The target is an S-adenosyl-L-methionine-dependent methyltransferase from Mycobacteriaceae.

Target sequence: MPRTDNDSWDITQSVGSTALGVAAARAAETESENPLINDPFARVFVDAAGAGMWSIYADPALLAKAVEIEPEVRTQTQLMVDFMATRTAFFDEFFLGAADAGVRQVVILASGLDARSWRLPWPDGTVVYELDQPKVLDFKTATLRDHGADPTAQLVTIPIDLRQDWPKALQD

Starting antibody Fv, numbered sequentially along each chain: VH: EVQLVESGGGLVQPGGSLRLSCAASGFTFSNYNIHWVRQAPGKGLEWVARIQIRGRYTRYADSVKGRFTISADTSKNTAYLQMNSLRAEDTAVYYCSRDPGTYRFALDVWGQGTLVTVSS VL: DIQMTQSPSSLSASVGDRVTITCRASQDVYIFLAWYQQKPGKAPKLLIYSARRLQSGVPSRFSGSRSGTDFTLTISSLQPEDFATYYCQQTYKLPLTFGQGTKVEIK

Computed backbone of the complex, before any changes:
């Protein structure tokens, strides 16, 4: 296991498994015939985390097996992939539009395993603040660094428990 | 017109040093990664090094770690490869190339190459 | 490191022939594979990225496909300017690695 420490195991449980499901959906869309989005980093997170419930979105062979048992899984899986792709495209357009309008400080709350700070063409001087749980931020940054990817903006990670007062954490 | 132009190649003895330059034009230099890729005479392509210009992050092939240093001067839109402790097996045409990050590390523009010959 | 095994090492073909070159990755690289064309004395030129997407300015007779870790470059009707050496390269992970090359020669 390339990441045998507690960080990899922690990311596969609870909140981390939701983020991996969303990443797997983005990877599936990116790797599809005519993708709406281009997230070349989503697959890296799925690969680093190994197999789990999120694999249904990113493993065609597993999906094919599941469909043999329950055909409705194909439609349900595709709807989730389409939803995540549309949401990602919307936010990408929003962030780039704001950058075109001169915005150079960006806050992303509950950033999850979306690698916008690595994949979007941020203008020079842009600072992106990413707020999420420590294990999500640590997994994201370490996994991409190990893969040879580096941010395209100045990245400031702010680890917090999202059930608590995150506006206060920003002031720090 | 997007261009990369290498220079600085030549004949050098084993153990010697050489600095290659890669002058960029026609694009926003700091938005890209710059790579060096070499090709020994009659052989295939071998990746050597990469710099992410904006953050100045560098990565190296194991065969050149500790001997080669990639760097960049954004005021001159130029990347460099400092090659020290040169060996006969470093003899190759050295290409600089860029990657936009959009499709990971695909190398969409290449320079013409500069020949480095390491011979006693 | 991810090894890229390319086959054949060379082939002879006539103008108008359909040419197929294959490349196998030693581990999954998903869609992150590029194809390059190199003519003697010149730099490589990007043809295909993300396994099957044509780079701007590349003729539509070039196509790429993927089946697992097996990748294929196809030239549907070989033209005189297509006689060159072709390389695959995984774009997934550093260090970048290339196939050994396939030389396409005139028959």
């Amino acid at each position: 296991m390339p990441r045998t420490d507690n960080d990899s195991w922690d990311i596969t449980q609870s909140v981390g498994s939701t983020a991996l499901g969303v990443a797997a959906a983005r990877a599936a869309e990116t790797e599809s015939e005519n993708p709406l989005i281009n997230d070349p980093f989503a697959r890296v997170f799925v690969d680093a985390a190994g197999a789990g419930m999120w694999s249904i979105y990113a493993d065609p062979a597993l999906l094919a097996k599941a469909v043999e048992i329950e055909p409705e899984v194909r439609t349900q899986t595709q709807l989730m992939v389409d939803f995540m792709a549309t949401r990602t495209a919307f936010f990408d357009e929003f962030f780039l539009g704001a950058a075109d309008a001169g915005v150079r400080q960006v806050v992303i709350l509950a950033s999850g395993l979306d690698a916008r700070s690595w994949r979007l063409p941020w203008p020079d001087g842009t600072v992106v603040y990413e707020l999420d749980q420590p294990k999500v931020l640590d997994f994201k940054t370490a996994t991409l660094r190990d893969h040879g990817a580096d941010p395209t903006a100045q990245l400031v990670t702010i680890p917090i428990d999202l059930r608590q007062d995150w506006p206060k954490a920003l002031q720090d | 017109e997007v261009q990369l132009v290498e220079s600085g190649g030549g004949l050098v003895q084993p153990g010697g040093s050489l600095r290659l330059s890669c002058a960029a034009s026609g694009f926003t230099f700091s938005n890209y990664n710059i790579h060096w890729v070499r090709q020994a005479p009659g052989k295939g392509l071998e990746w050597v090094a990469r710099i992410q210009i904006r953050g100045r992050y560098t990565r190296y092939a194991d065969s050149v770690k500790g001997r080669f240093t990639i760097s960049a001067d954004t005021s001159k839109n130029t990347a460099y490869l400092q090659m020290n402790s040169l060996r006969a097996e470093d003899t190759a045409v050295y290409y600089c190339s860029r990657d936009p990050g959009t499709y990971r590390f695909a190398l969409d523009v290449w320079g013409q190459g500069t020949l480095v010959t390491v011979s006693s | 490191d991810i090894q890229m095994t390319q086959s054949p090492s060379s082939l002879s073909a006539s103008v108008g022939d359909r040419v197929t070159i294959t490349c196998r990755a030693s581990q999954d690289v998903y869609i992150f594979l590029a194809w390059y064309q190199q003519k003697p004395g010149k730099a490589p030129k990007l043809l295909i990225y993300s396994a099957r997407r044509l780079q701007s300015g590349v003729p539509s007779r070039f196509s790429g496909s993927r089946s697992g870790t097996d990748f294929t470059l196809t030239i549907s009707s070989l033209q005189p300017e297509d006689f060159a050496t072709y390389y695959c390269q995984q774009t997934y992970k550093l260090p970048l690695t290339f196939g050994q090359g396939t030389k396409v020669e005139i028959k």

All structures and binding outcomes here are computed predictions, not measurements.

## Variant 1

What happens when light-chain I31D puts an acid in CDR-L1?

Result: Predicted binding is severely impaired. I31 rests against target E31, so aspartate may introduce repulsion, although the variant cannot be placed reliably. The starting design remains the baseline.

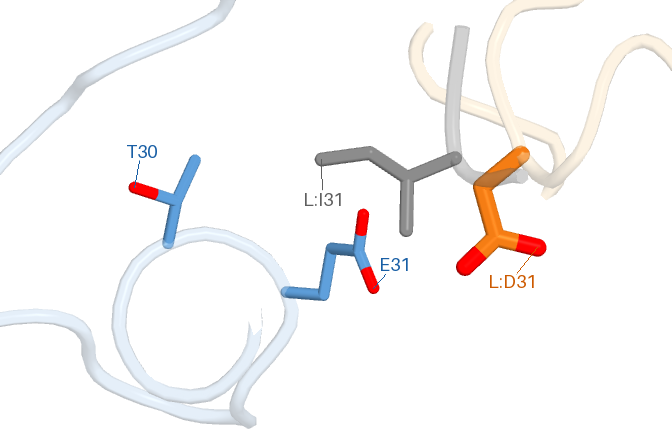
Light-chain I31D near target T30 and E31, with the old side chain gray, the new one orange and target residues blue. The close-ups each come from a single predicted structure, whose polar contacts are dashed; the text follows the consensus of the predictions, so the two can differ.

## Variant 2

How does light-chain Y92S, in CDR-L3, fare?

Result: It is expected to reduce affinity sharply and is dropped. Y92 lies against target V44 and H147 and hydrogen-bonds to D47. Serine is probably too short to span them, but its binding geometry is uncertain.

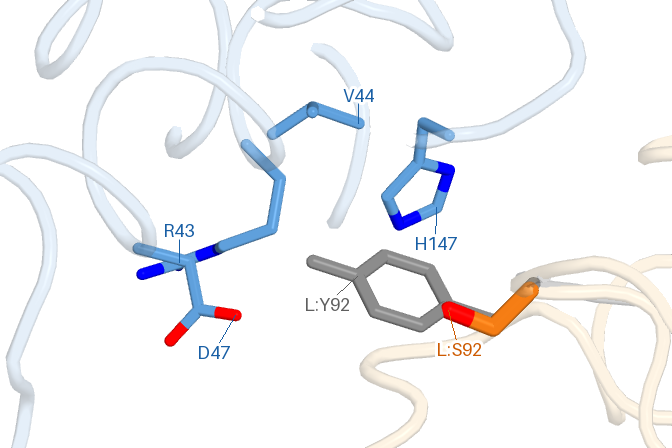
Light-chain Y92S, overlaid on the baseline pose, with target R43, V44, D47 and H147.

## Variant 3

What do light-chain F32M (CDR-L1) and R53W (CDR-L2) do together?

Result: The modelled interaction gets much weaker, so neither stays. In the baseline, F32 contacts target P40 and R43, while R53 meets target P35. No dependable arrangement emerges for the variant, and neither mutation can be blamed alone.

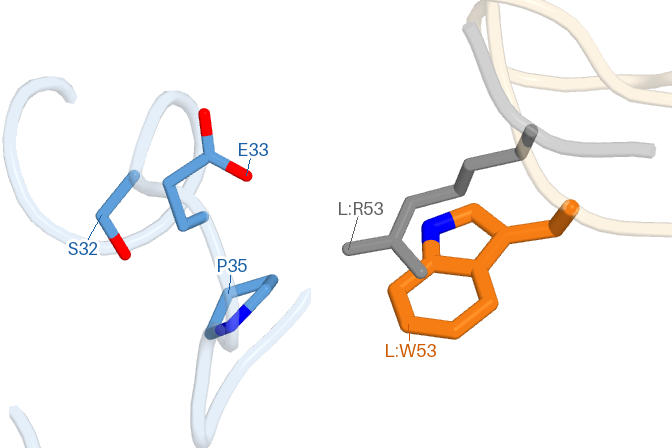
Light-chain R53W with target S32, E33 and P35.

## Variant 4

What follows when heavy-chain G101Q adds a side chain to CDR-H3?

Result: The mutation is predicted to improve binding and joins the baseline. Glycine only grazes target P40, whereas glutamine reaches target F41 and hydrogen-bonds to the W118 and D150 backbones. These gains apparently outweigh lost packing between heavy-chain Y103 and target N38.

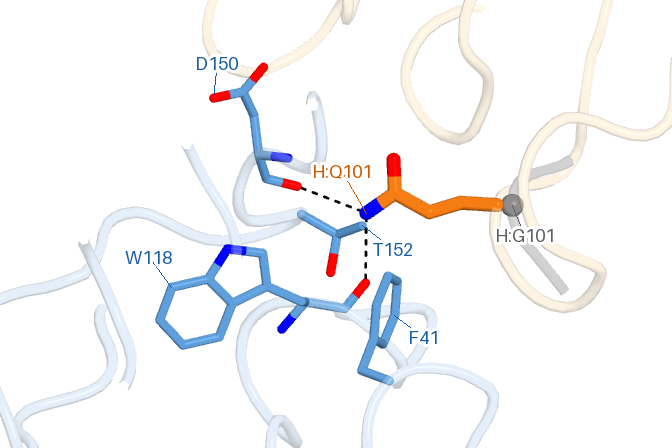
Heavy-chain G101Q with target F41, W118, D150 and T152.

## Variant 5

In the same loop, what does heavy-chain Y103L do?

Result: Expected affinity holds steady, and the baseline stands. Tyrosine now only brushes target N38, so little seems lost when leucine finds no lasting contact.

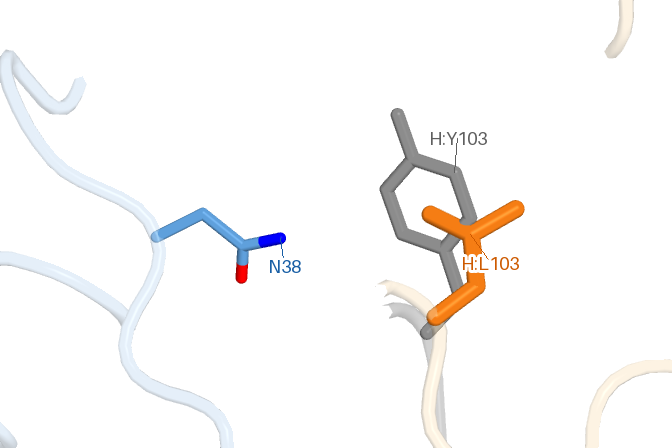
Heavy-chain Y103L with target N38.

## Variant 6

How does light-chain R52H, in CDR-L2, affect the complex?

Result: Predicted stability is about the same, and R52 stays. Arginine hydrogen-bonds to the target backbone at E31 and S32, while histidine merely skims S32 and E33. Those bonds appear dispensable.

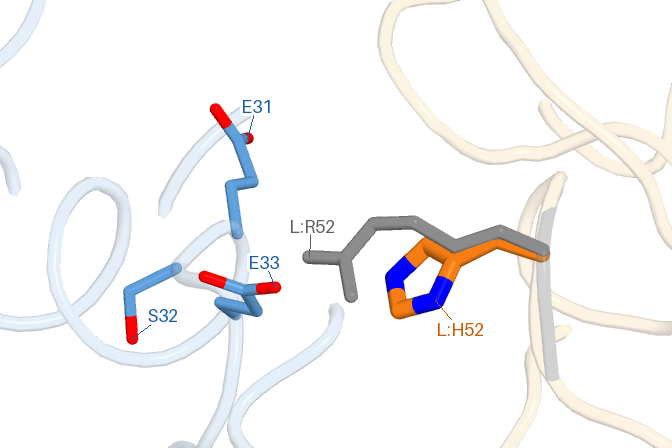
Light-chain R52H with target E31, S32 and E33.

## Variant 7

What if heavy-chain R50I removes a charge from CDR-H2?

Result: The modelled interaction is about as strong, leaving the baseline in place. Isoleucine loses arginine's salt bridge to target D150 and hydrogen bond to the G148 backbone. Heavy-chain Q52 may compensate through new contacts with target G148 and A149.

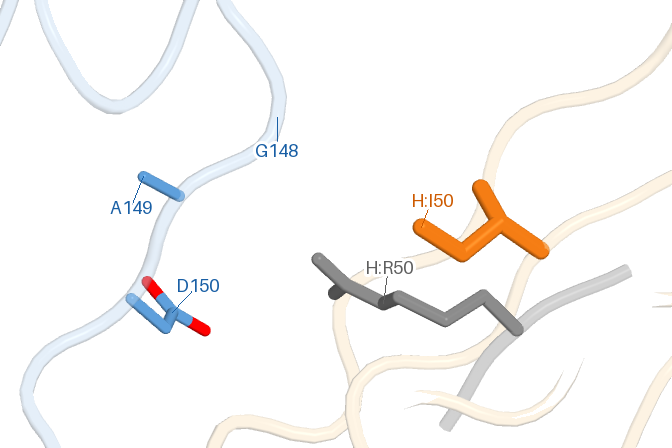
Heavy-chain R50I with target G148, A149 and D150.

## Variant 8

What does the hydrophobic mutation light-chain R52I do?

Result: Predicted binding hardly changes, and the mutation is not adopted. Isoleucine has no persistent contact, again suggesting that arginine's bonds to target E31 and S32 contribute little.

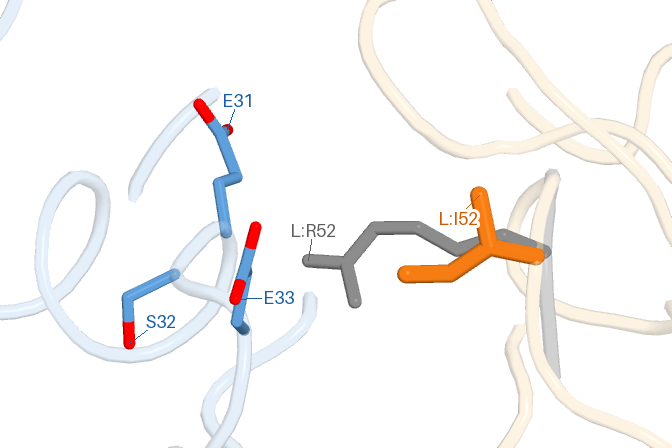
Light-chain R52I with target E31, S32 and E33.

## Variant 9

What happens when heavy-chain Y103G removes a side chain altogether?

Result: This is expected to enhance affinity and becomes the baseline. A faint contact with target N38 gives way to one with F41. Heavy-chain Q101 gains packing with target T152, and heavy-chain T102 trades its bond to target N38 for contacts with R119 and P121. Since leucine is neutral here, glycine's small size or flexibility may let the loop resettle.

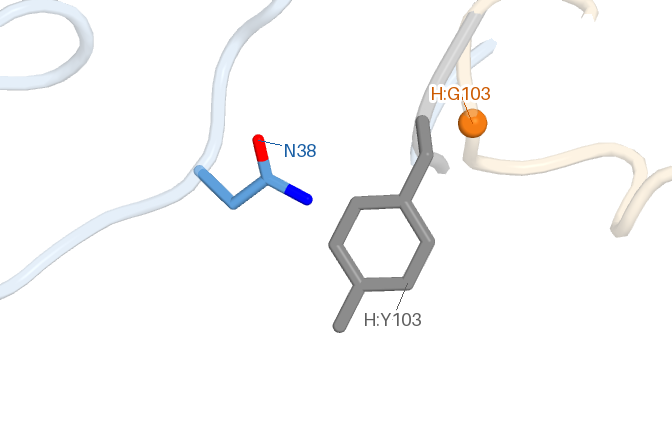
Heavy-chain Y103G with target N38.

## Variant 10

What is the effect of adding a hydroxyl through light-chain F32Y?

Result: Expected affinity is essentially unchanged, so F32 remains. Both rings sit against target P40 and R43, and the hydroxyl adds no bond.

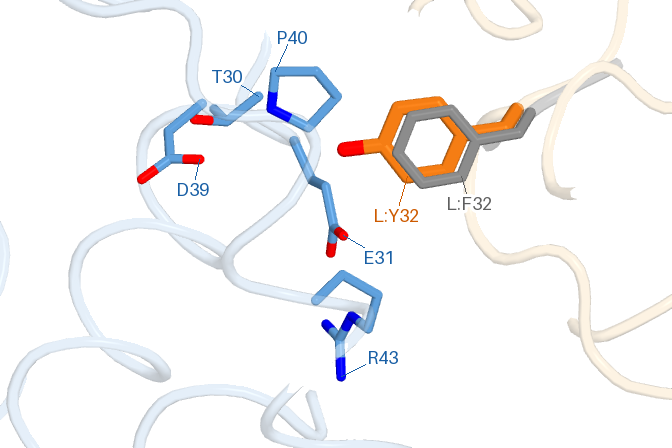
Light-chain F32Y with target T30, E31, D39, P40 and R43.

## Variant 11

How does heavy-chain R59T, in CDR-H2, fare?

Result: It is predicted to destabilize the complex greatly and is discarded. R59 forms a salt bridge with target D150 and a hydrogen bond to the R145 backbone. Threonine makes neither, presumably lacking the reach and charge. Heavy-chain R54 also loses contacts with target W122 and D124.

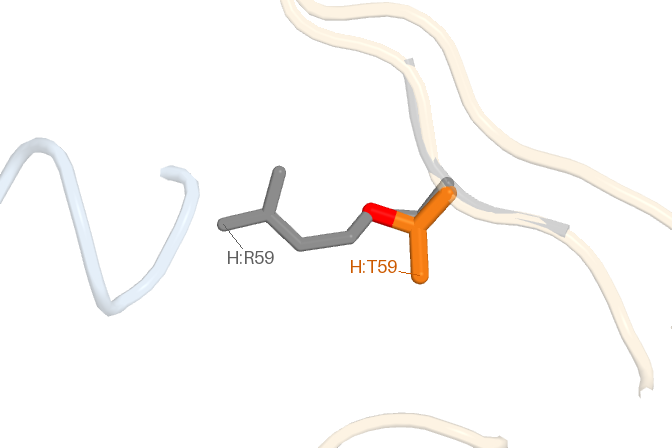
Heavy-chain R59T, with the old binder overlaid on the new pose and no target residue near enough to draw.

## Variant 12

What comes of pairing light-chain F32L with K93N, in CDR-L3?

Result: Expected affinity falls steeply, and neither is kept. Leucine loses the ring's packing with target R43 and scarcely reaches P40. Asparagine retains contact with target H147 but gives up lysine's salt bridge to D146. The binder also shifts, and the effects cannot be separated.

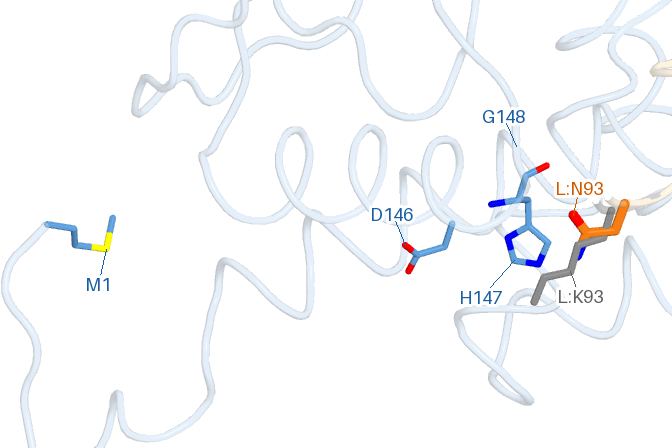
Light-chain K93N with target M1, D146, H147 and G148.

## Variant 13

What if light-chain Y92H exchanges one ring for another?

Result: The modelled interaction gets far weaker, so Y92 stays. Histidine bonds to target H147 through its own backbone but loses tyrosine's packing and its bond to target D47. As with serine, the longer phenolic side chain seems to be missed.

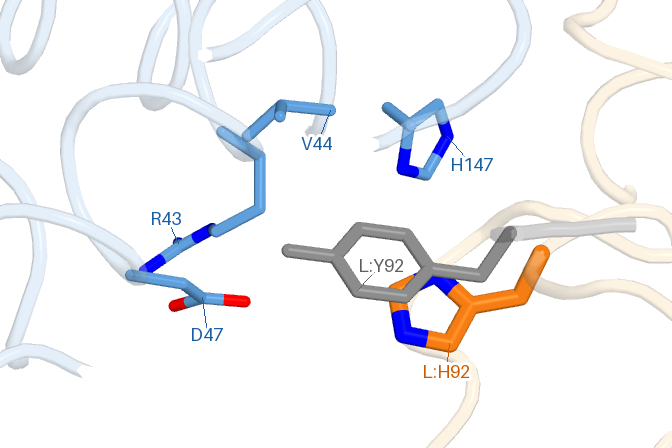
Light-chain Y92H with target R43, V44, D47 and H147.

## Variant 14

How does a positive charge, introduced by light-chain I31R, affect binding?

Result: It is predicted to impair binding severely and is rejected. Isoleucine's packing against target E31 gives way to an uncertain binding geometry. With both charges faring poorly, a compact nonpolar fit may matter more than pairing with the glutamate.

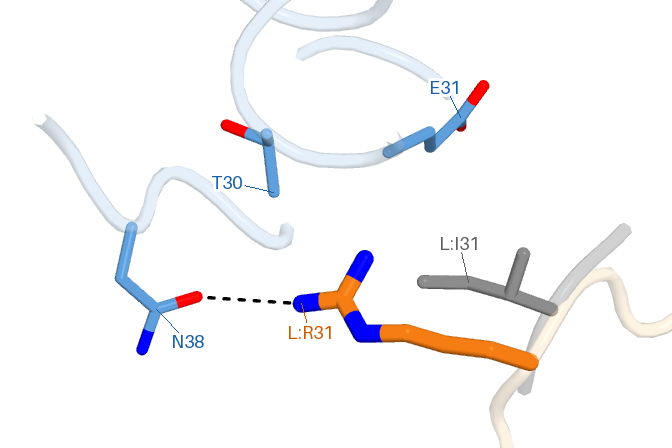
Light-chain I31R with target T30, E31 and N38.

## Variant 15

What do heavy-chain R54K (CDR-H2) and R104M (CDR-H3) do together?

Result: The pair is predicted to stabilize the complex, and both enter the baseline. Lysine keeps arginine's bonds to the target W122 and T152 backbones, adding a salt bridge to D124 and packing against T152. Heavy-chain S30 also gains a hydrogen bond to target D124. Methionine preserves contact with target P40 and F41, a nonpolar patch that plausibly suits it. Neither mutation can be credited alone.

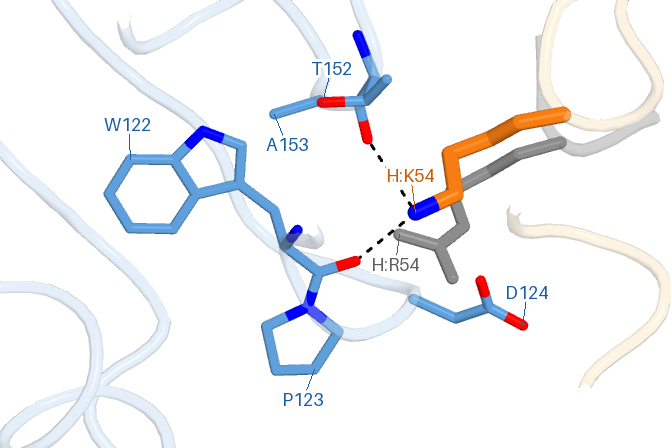
Heavy-chain R54K with target W122, P123, D124, T152 and A153.

## Variant 16

How do light-chain I31K and Y92H behave in combination?

Result: A large loss of affinity is expected, and the baseline holds. Lysine contacts target T30 instead of E31, while histidine keeps target H147 but loses V44 and D47. This agrees with the single mutations at both positions, though each one's share is unknown.

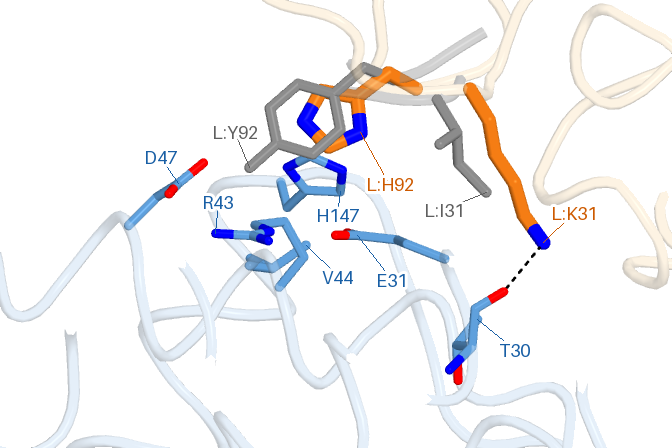
Light-chain Y92H and I31K with target T30, E31, R43, V44, D47 and H147.

## Variant 17

What happens with light-chain Y30D, in CDR-L1, plus K93H?

Result: The complex is predicted to be strongly destabilized, so neither is retained. Aspartate gains a salt bridge to target R43, but loses tyrosine's contacts with D47 and sits near the like-charged E31. Histidine keeps lysine's contact with target H147 and bonds to the D146 backbone, while light-chain Y92 loses target V44. Repulsion and lost packing may outweigh the new bonds, though neither mutation is tested alone.

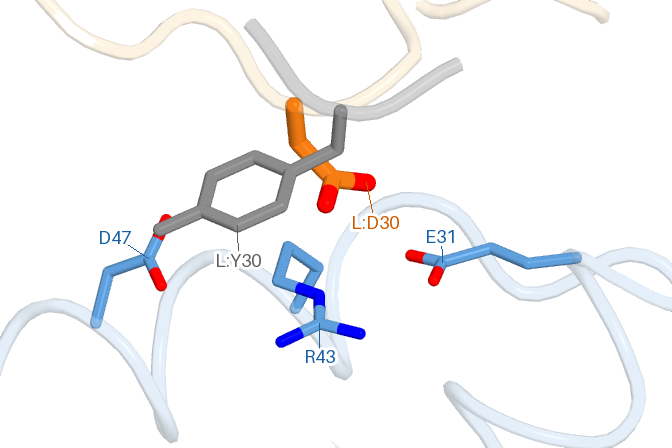
Light-chain Y30D with target E31, R43 and D47.

## The final design

Variant 15 is the best overall, carrying heavy-chain R54K, G101Q, Y103G and R104M. Its interface is confidently modelled, and its predicted binding is far better than the starting design's.

Final sequence: VH: EVQLVESGGGLVQPGGSLRLSCAASGFTFSNYNIHWVRQAPGKGLEWVARIQIKGRYTRYADSVKGRFTISADTSKNTAYLQMNSLRAEDTAVYYCSRDPQTGMFALDVWGQGTLVTVSS VL: DIQMTQSPSSLSASVGDRVTITCRASQDVYIFLAWYQQKPGKAPKLLIYSARRLQSGVPSRFSGSRSGTDFTLTISSLQPEDFATYYCQQTYKLPLTFGQGTKVEIK

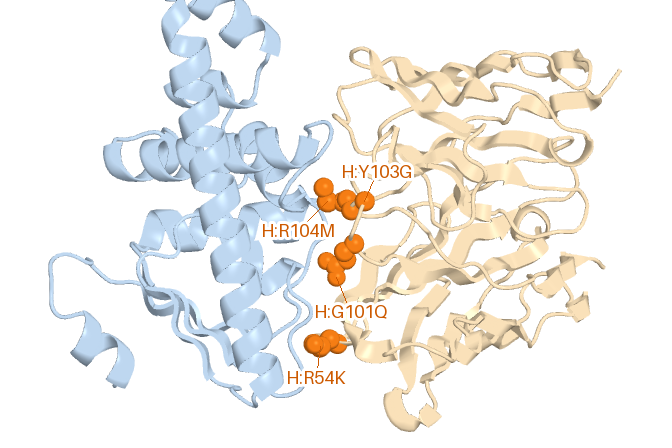
The final complex, with the target pale blue, the binder pale orange and mutated side chains as orange spheres.

## What this target wants

On the light chain, the predictions favor tyrosine at 92, spanning target V44, D47 and H147, and nonpolar isoleucine at 31. Aromatic residues at light-chain 30 and 32 also appear useful around target P40, R43 and D47, though the evidence for losing them comes from paired mutations.

On the heavy chain, they favor arginine at 59 for target D150, glutamine at 101 and glycine at 103, although glutamine's initial contacts do not persist in the final model. Heavy-chain K54 beside target D124 and M104 against target P40 and F41 are favored as a pair.

Light-chain 52 and heavy-chain 50 tolerate the replacements tried. The predictions argue against either charge at light-chain 31, smaller side chains at light-chain 92 and a short, neutral residue at heavy-chain 59.